Engineer: The target is the putative NAD(P)H-dependent FMN-containing oxidoreductase ywqN.

Target sequence: MGKKVLIITGSPRLKGNTNALVTAFASGAVAVGNEVEVFDAATANLNGCHADKSCEQRGCCGQKDDGVRMNELMREADVLVLASPVYWSGFTSQIKTAIDRFYQFSFPKGRETLHIKDLYLIAASANPDSAMFNDVVHAYEQLCELLHFDKGGTLLCPGLAGADDLENHQEFLEKAVKMGMAI

Starting minibinder: MTVDELFDKIRRRIQEALERLAEMPNGGKPVTLADAVDFDLSEDTVAHVVLIMEKNKKGEVVSIIMKGAIIPRSDLPEARREFERFKRSLN

The two are predicted to dock like this:
Amino acid sequence: MGKKVLIITGSPRLKGNTNALVTAFASGAVAVGNEVEVFDAATANLNGCHADKSCEQRGCCGQKDDGVRMNELMREADVLVLASPVYWSGFTSQIKTAIDRFYQFSFPKGRETLHIKDLYLIAASANPDSAMFNDVVHAYEQLCELLHFDKGGTLLCPGLAGADDLENHQEFLEKAVKMGMAI
Amino acid sequence: MTVDELFDKIRRRIQEALERLAEMPNGGKPVTLADAVDFDLSEDTVAHVVLIMEKNKKGEVVSIIMKGAIIPRSDLPEARREFERFKRSLN
Repeated sequence: MGKKVLIITGSPRLKGNTNALVTAFASGAVAVGNEVEVFDAATANLNGCHADKSCEQRGCCGQKDDGVRMNELMREADVLVLASPVYWSGFTSQIKTAIDRFYQFSFPKGRETLHIKDLYLIAASANPDSAMFNDVVHAYEQLCELLHFDKGGTLLCPGLAGADDLENHQEFLEKAVKMGMAI
Repeated sequence: MTVDELFDKIRRRIQEALERLAEMPNGGKPVTLADAVDFDLSEDTVAHVVLIMEKNKKGEVVSIIMKGAIIPRSDLPEARREFERFKRSLN
């Protein structure tokens, strides 16, 4: 029986390194009978969380932007994946905006609407130093704790400065495919 | 077909679909690309893969759906009919 995978990405440029890793992950997931949907936070009309707590009583965020669609996908998903380039040691502002909107799911009513089991992280950095990922990995772990997701795994890909650098790092593509198969 | 060969073929089809969507003229209108491809896994088993991708009136990709189903070969005709009905509903 197939799982529904939601990938939230901050920069889904067709030729970008993060997009290639997402495509490899998706190919693995699809090849074993799963469904994958990608939500692009970079092009979405998402406002930041207002932090007004109205979602606690409602059971969902009241904002009428592309967050409505994102929340529908979150409620349908069995697996969540965050895929982001790492700039300045952090998530892109666009994907961070999407993450902030998960506030509704920190309350019992909102959390009850989800059946997401696992959270995965896919991150790429131009910097060859893997320490550039430390902050996004910590944030990933905190999301798992706060929202009660199991840690599915992380794929951290340093040294991808140019669009073609994945040609010299086939092991990252292979790891992405295997991670997608294993969900 | 081996599982490794299947991964490569699906990955290439996803990349090709994204490139095709990027090249499709949209004339200030949303555009949807829908494609289905079937891969023989064995005498009795088929991988039915459906790709549905959309760009908005600004030319931005806003939806990417990729579905894989490992089905008996006997189910393939109905799966294809379901896809064709969906594709017609996009018009």

Analyst: All structures and binding changes here are computed predictions, unconfirmed by measurement.

Engineer: Binder V61, on strand 3, grazes target D40 and T43. Does V61I make this a weaker binder?

Analyst: No, predicted binding is about the same. Isoleucine reaches target L14, apparently to little effect. The starting design remains the incumbent, the best so far.

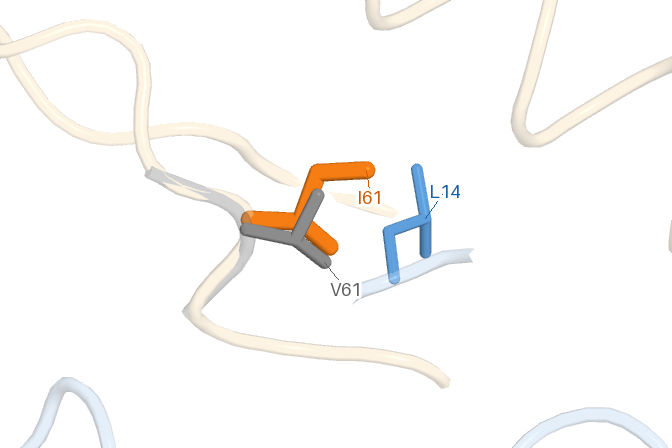
V61I beside target L14, with the old side chain gray, the new one orange and the target blue. Only one of the repeated predictions is pictured each time, with dashes for its possible hydrogen bonds; a bond that most other predictions lack is treated as absent in the text.

Engineer: Binder I65 and K67, on strand 3, lie against target E37 and E35, respectively. Judge the I65E, K67G candidate: does binding drop?

Analyst: Yes, it drops sharply in the prediction, so the incumbent stays. No reliable bound arrangement emerges. Glutamate may repel target E37 and glycine may loosen the strand, but their effects can't be separated.

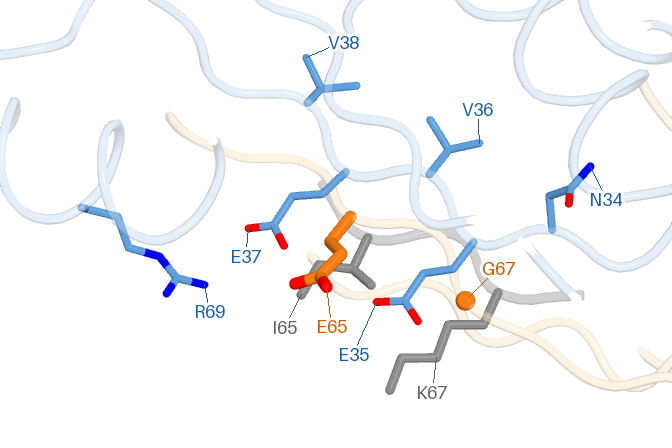
I65E and K67G laid onto the earlier design's pose, near target E35, V36 and E37.

Engineer: On binder helix 1, V3 skims target M181, while F7 rests on target V177 and M181. What consequence do V3E and F7L have for binding?

Analyst: Predicted binding becomes stronger, making this the incumbent. Binder E3 settles against target M181, while L7 keeps phenylalanine's partners and adds target A31. Leucine may fit this nonpolar patch better, though neither replacement can take sole credit.

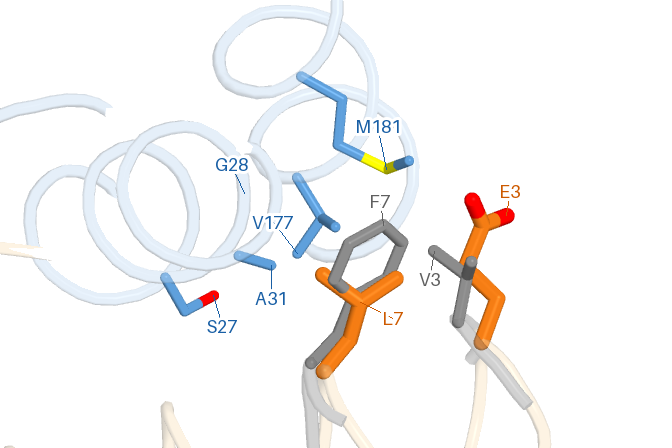
F7L and V3E with target A31, V177 and M181.

Engineer: Binder Q15, on helix 1, brushes target T23. Binder M66, on strand 3, contacts target A26 and V36 and pairs backbones with the latter. Give me a call on Q15Y with M66R: keep, cut, or indifferent?

Analyst: Cut; modelled binding worsens greatly. Tyrosine meets target T23 and hydrogen-bonds to the backbone of target L14, and arginine retains methionine's contacts. However, helix 1 loses contacts at target S27, A31 and M181, and binder D4 nears the like-charged target E174 while forming a salt bridge with target K178. Placing arginine's charge on a nonpolar patch may be costly, but tyrosine could contribute.

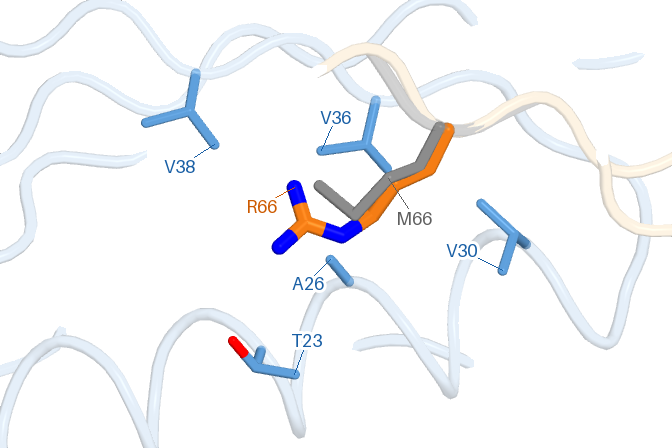
M66R among target A26, V30 and V36.

Engineer: Take that same methionine against target A26 and V36. Say whether M66W alone raises binding.

Analyst: It doesn't; it lowers predicted binding substantially, and methionine stays. Tryptophan keeps those contacts and adds target T23 and V30, but binder E3, L6 and I10 lose their packing against target M181, A31 and S27. The bulky ring may shift helix 1 unfavorably in this particular sequence.

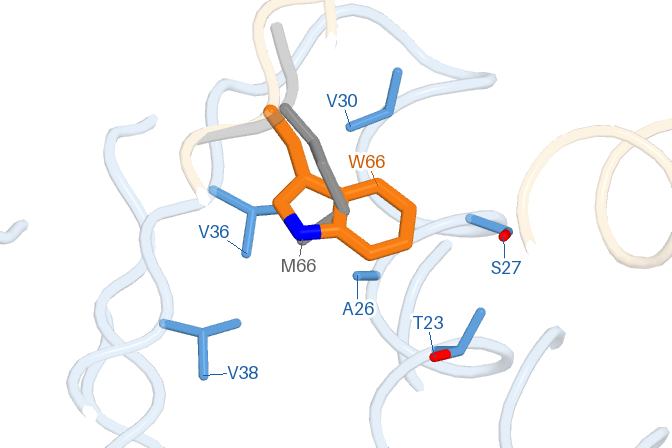
M66W with target T23, A26, V30 and V36.

Engineer: Binder A69, on strand 3, just reaches target G33. Following A69S, how does the candidate compare with the incumbent?

Analyst: It is expected to bind comparably and isn't adopted. Serine touches target G33 just as lightly, so its hydroxyl probably has little to do.

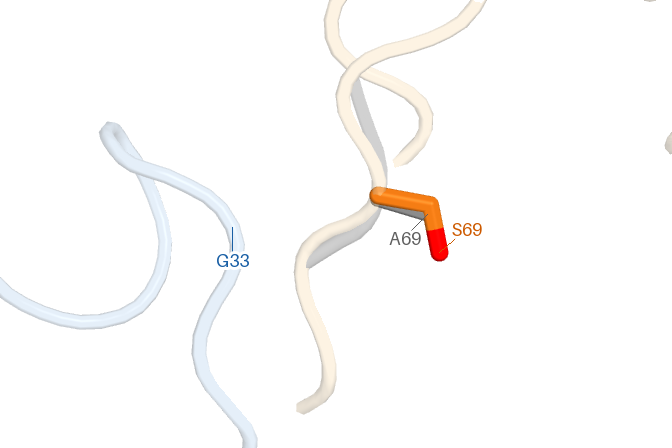
A69S next to target G33.

Engineer: Binder E3 leans on target M181, and binder M66 on target A26 and V36. Does E3L with M66W weaken binding?

Analyst: No, computed binding is essentially unchanged, and the incumbent stands. Leucine only grazes target M181, while tryptophan covers target A26, V30, V36 and V38 with the backbone pairing intact. Since M66W alone fares far worse, E3L appears to offset its cost. Helix 1 contacts shift in both candidates and don't clearly explain the difference.

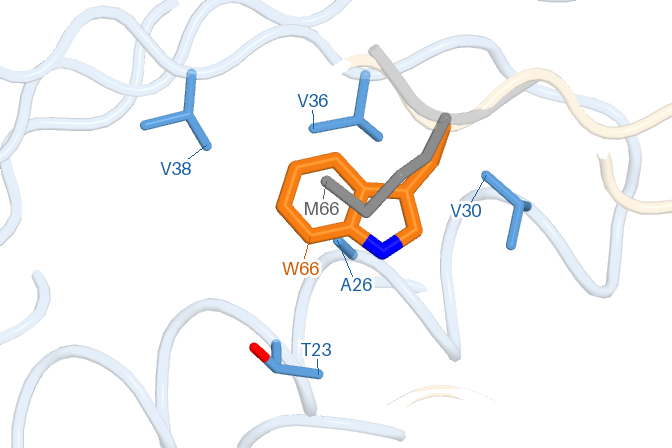
M66W with target A26, V30, V36 and V38.

Engineer: Binder E60, on strand 3, sits against target T43. Judge E60H: does binding drop?

Analyst: No, it holds steady in the prediction, and E60 stays. Histidine finds no lasting partner, and binder V61 loses its backbone hydrogen bond to target T43. That suggests these contacts contribute little.

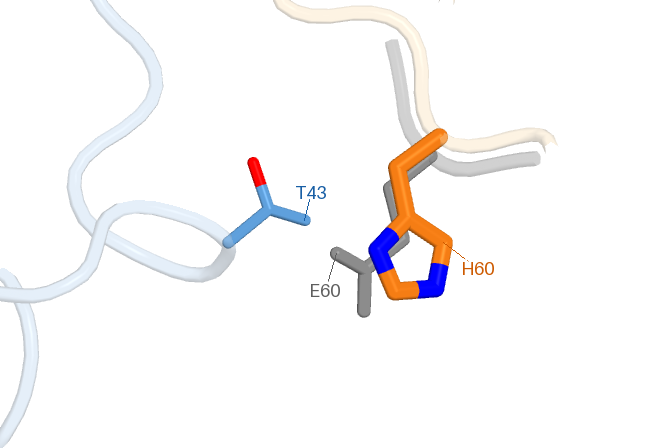
E60H near target T43.

Engineer: Binder I14, on helix 1, contacts target T23 and S27, and binder V61 has that backbone bond to target T43. What consequence do I14S and V61K have?

Analyst: Practically none; predicted binding is level, so neither carries forward. Serine scarcely reaches isoleucine's partners. Lysine keeps the backbone bond, lies against target L14 and forms a salt bridge with target D40. A gain there may balance the lost packing, or both changes may simply be minor.

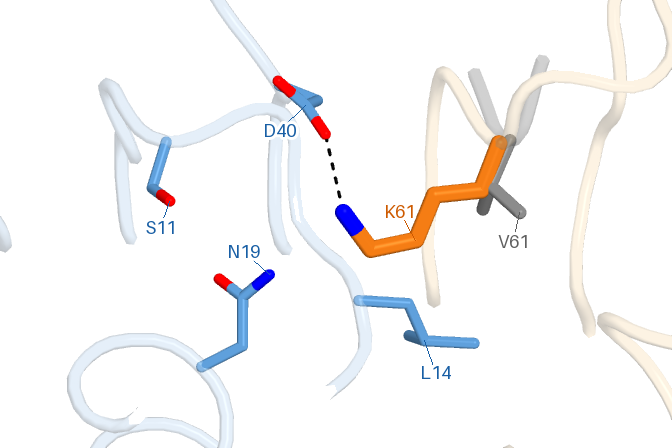
V61K with target L14 and D40.

Engineer: Binder R11, on helix 1, rests on target A24. Your call on R11Q: keep, cut, or indifferent?

Analyst: Keep; modelled binding improves, and this becomes the incumbent. Glutamine holds target A24 and adds V177. Binder D4 and L7 gain contacts with target K178, and binder Q15 hydrogen-bonds to target T23, although binder E3, L6 and I10 lose some packing. A shorter, neutral side chain may let the helix seat better.

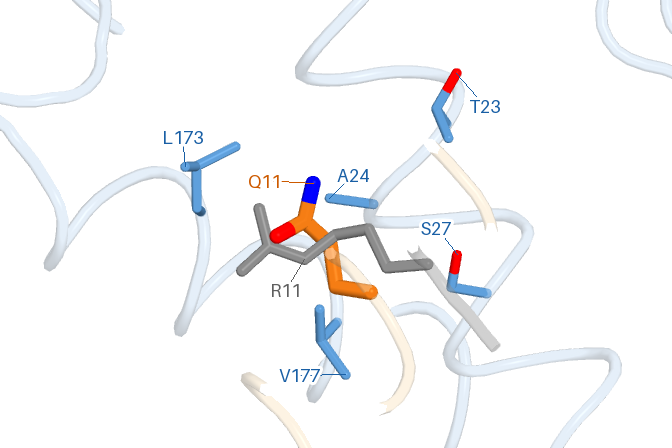
R11Q with target A24, S27 and V177.

Engineer: Binder A47, on strand 2, lightly touches target A31. Binder G68, on strand 3, shares a backbone hydrogen bond with target N34. Say whether A47L with G68P raises binding.

Analyst: It does in the prediction, and both join the incumbent. Leucine presses against target A31. Proline, which has no backbone NH, gives up the hydrogen bond but nestles against target V30, G33, N34 and E35. Along the strand, binder V62 gains backbone pairing with target D40, while binder S63 loses a hydrogen bond to target E37. Better packing plausibly outweighs the losses, though each replacement's share is unknown.

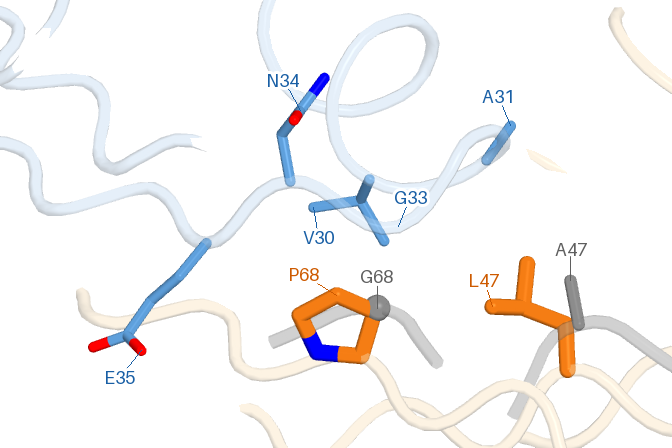
G68P and A47L with target V30, A31, G33, N34 and E35.

Engineer: Binder P68 has those contacts, and binder K67 lies along target E35. Following K67N and P68H, how does the candidate compare?

Analyst: It is predicted to bind far worse than the incumbent and is dropped. The binder adopts a different pose, with neither new residue steadily touching the target. Losing proline's compact ring, lysine's long chain or both may unseat this stretch.

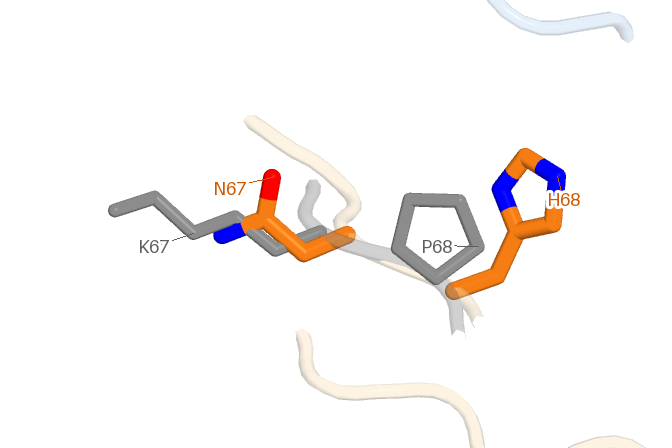
P68H and K67N, with the old binder laid onto the new pose and no target residue close enough to draw.

Engineer: Binder I70, on strand 3, skims target A31, V32 and G33. Does I70F make a weaker binder?

Analyst: No, expected binding is much the same, so I70 remains. The ring sits more fully against target V32 and G33, but this spot may be too peripheral to matter.

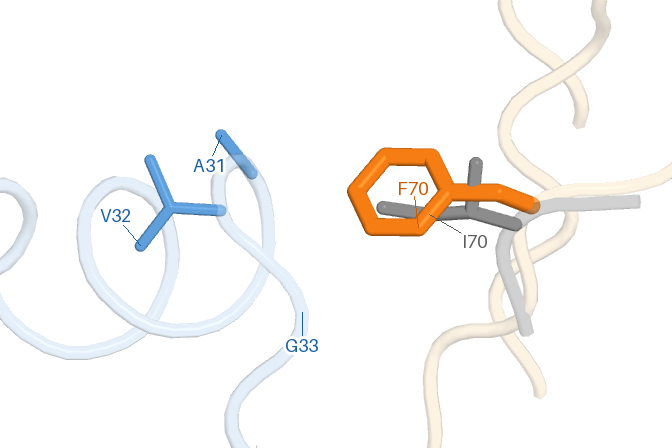
I70F beside target A31, V32 and G33.

Engineer: On binder helix 1, L7 contacts target V177, K178 and M181, while I10 now only brushes target S27 and A31. Judge L7E with I10N: does binding drop?

Analyst: Yes, predicted binding drops, and the incumbent holds. Glutamate still meets target V177 and M181 but loses K178, despite their opposite charges. Asparagine makes no stable contact. Polar groups probably suit this largely nonpolar surface poorly, though either replacement could be responsible.

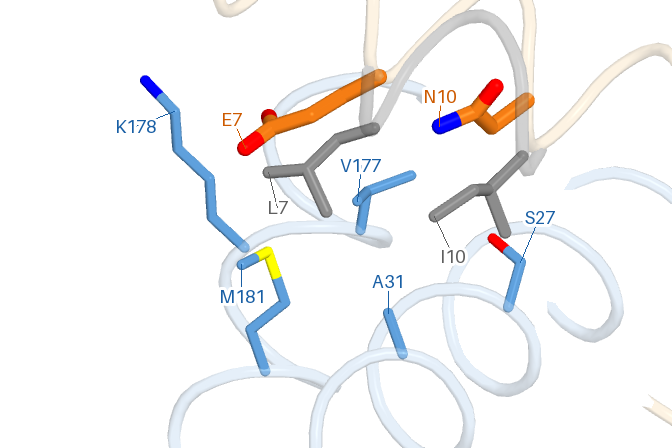
L7E and I10N with target S27, A31, V177, K178 and M181.

Engineer: Binder R12, on helix 1, grazes target Q170. Binder V62, on strand 3, pairs backbones with target D40 and contacts target T43. What consequence do R12Q and V62N have?

Analyst: Computed binding becomes weaker, so neither is kept. Glutamine has no steady partner, and asparagine only skims target V38, D40 and T43, without the backbone bond. Helix 1 contacts also shift, costing binder D4 its salt bridge to target K178. Valine favors strands more than asparagine does, which may explain the lost pairing, but R12Q could also matter.

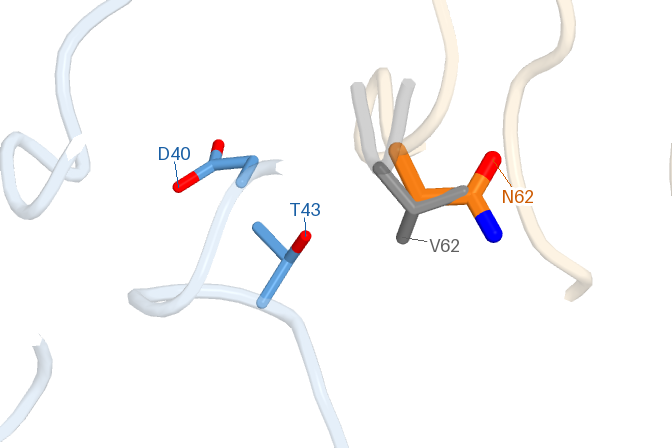
V62N near target D40 and T43.

Engineer: Which design is best overall?

Analyst: The one carrying V3E, F7L, R11Q, A47L and G68P. It is predicted to bind far better than the start, with a confidently modelled interface.

Its sequence: MTEDELLDKIQRRIQEALERLAEMPNGGKPVTLADAVDFDLSEDTVLHVVLIMEKNKKGEVVSIIMKPAIIPRSDLPEARREFERFKRSLN

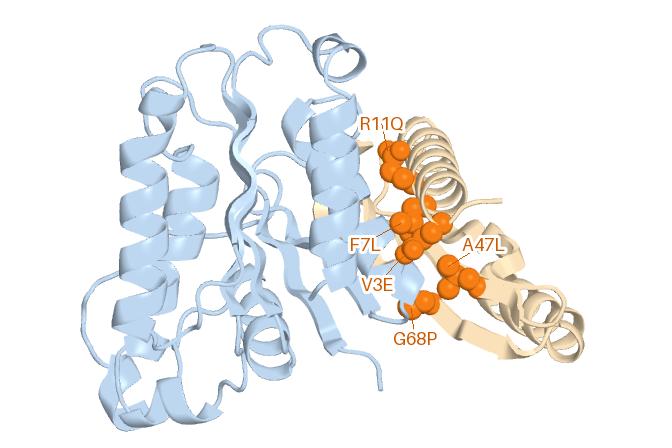
The whole final complex, target pale blue and binder pale orange, with side chains that differ from the start as orange spheres.

Engineer: What does this target want from a binder?

Analyst: The predictions favor a paired strand supported by a helix. Binder V62, I64 and M66 pair backbones with target D40, V38 and V36, while binder I65 and K67 lie over target E37 and E35. Nonpolar binder residues L47, V49, M66 and P68 cover the patch around target A26, V30 and A31. On the binder's helix, they favor leucine at 7, against target V177 and M181, and neutral glutamine at 11, against target A24. Binder D4 and E23 add salt bridges to target K178 and K15.

Binder positions 60, 61, 69 and 70 tolerate the replacements tried. The predictions discourage arginine at 66, acid at 65 with glycine at 67, asparagine at 67 with histidine at 68, and polar residues at 7, 10 and 62, although all of that evidence comes from paired replacements. Tryptophan at 66 is risky, breaking even only alongside leucine at 3.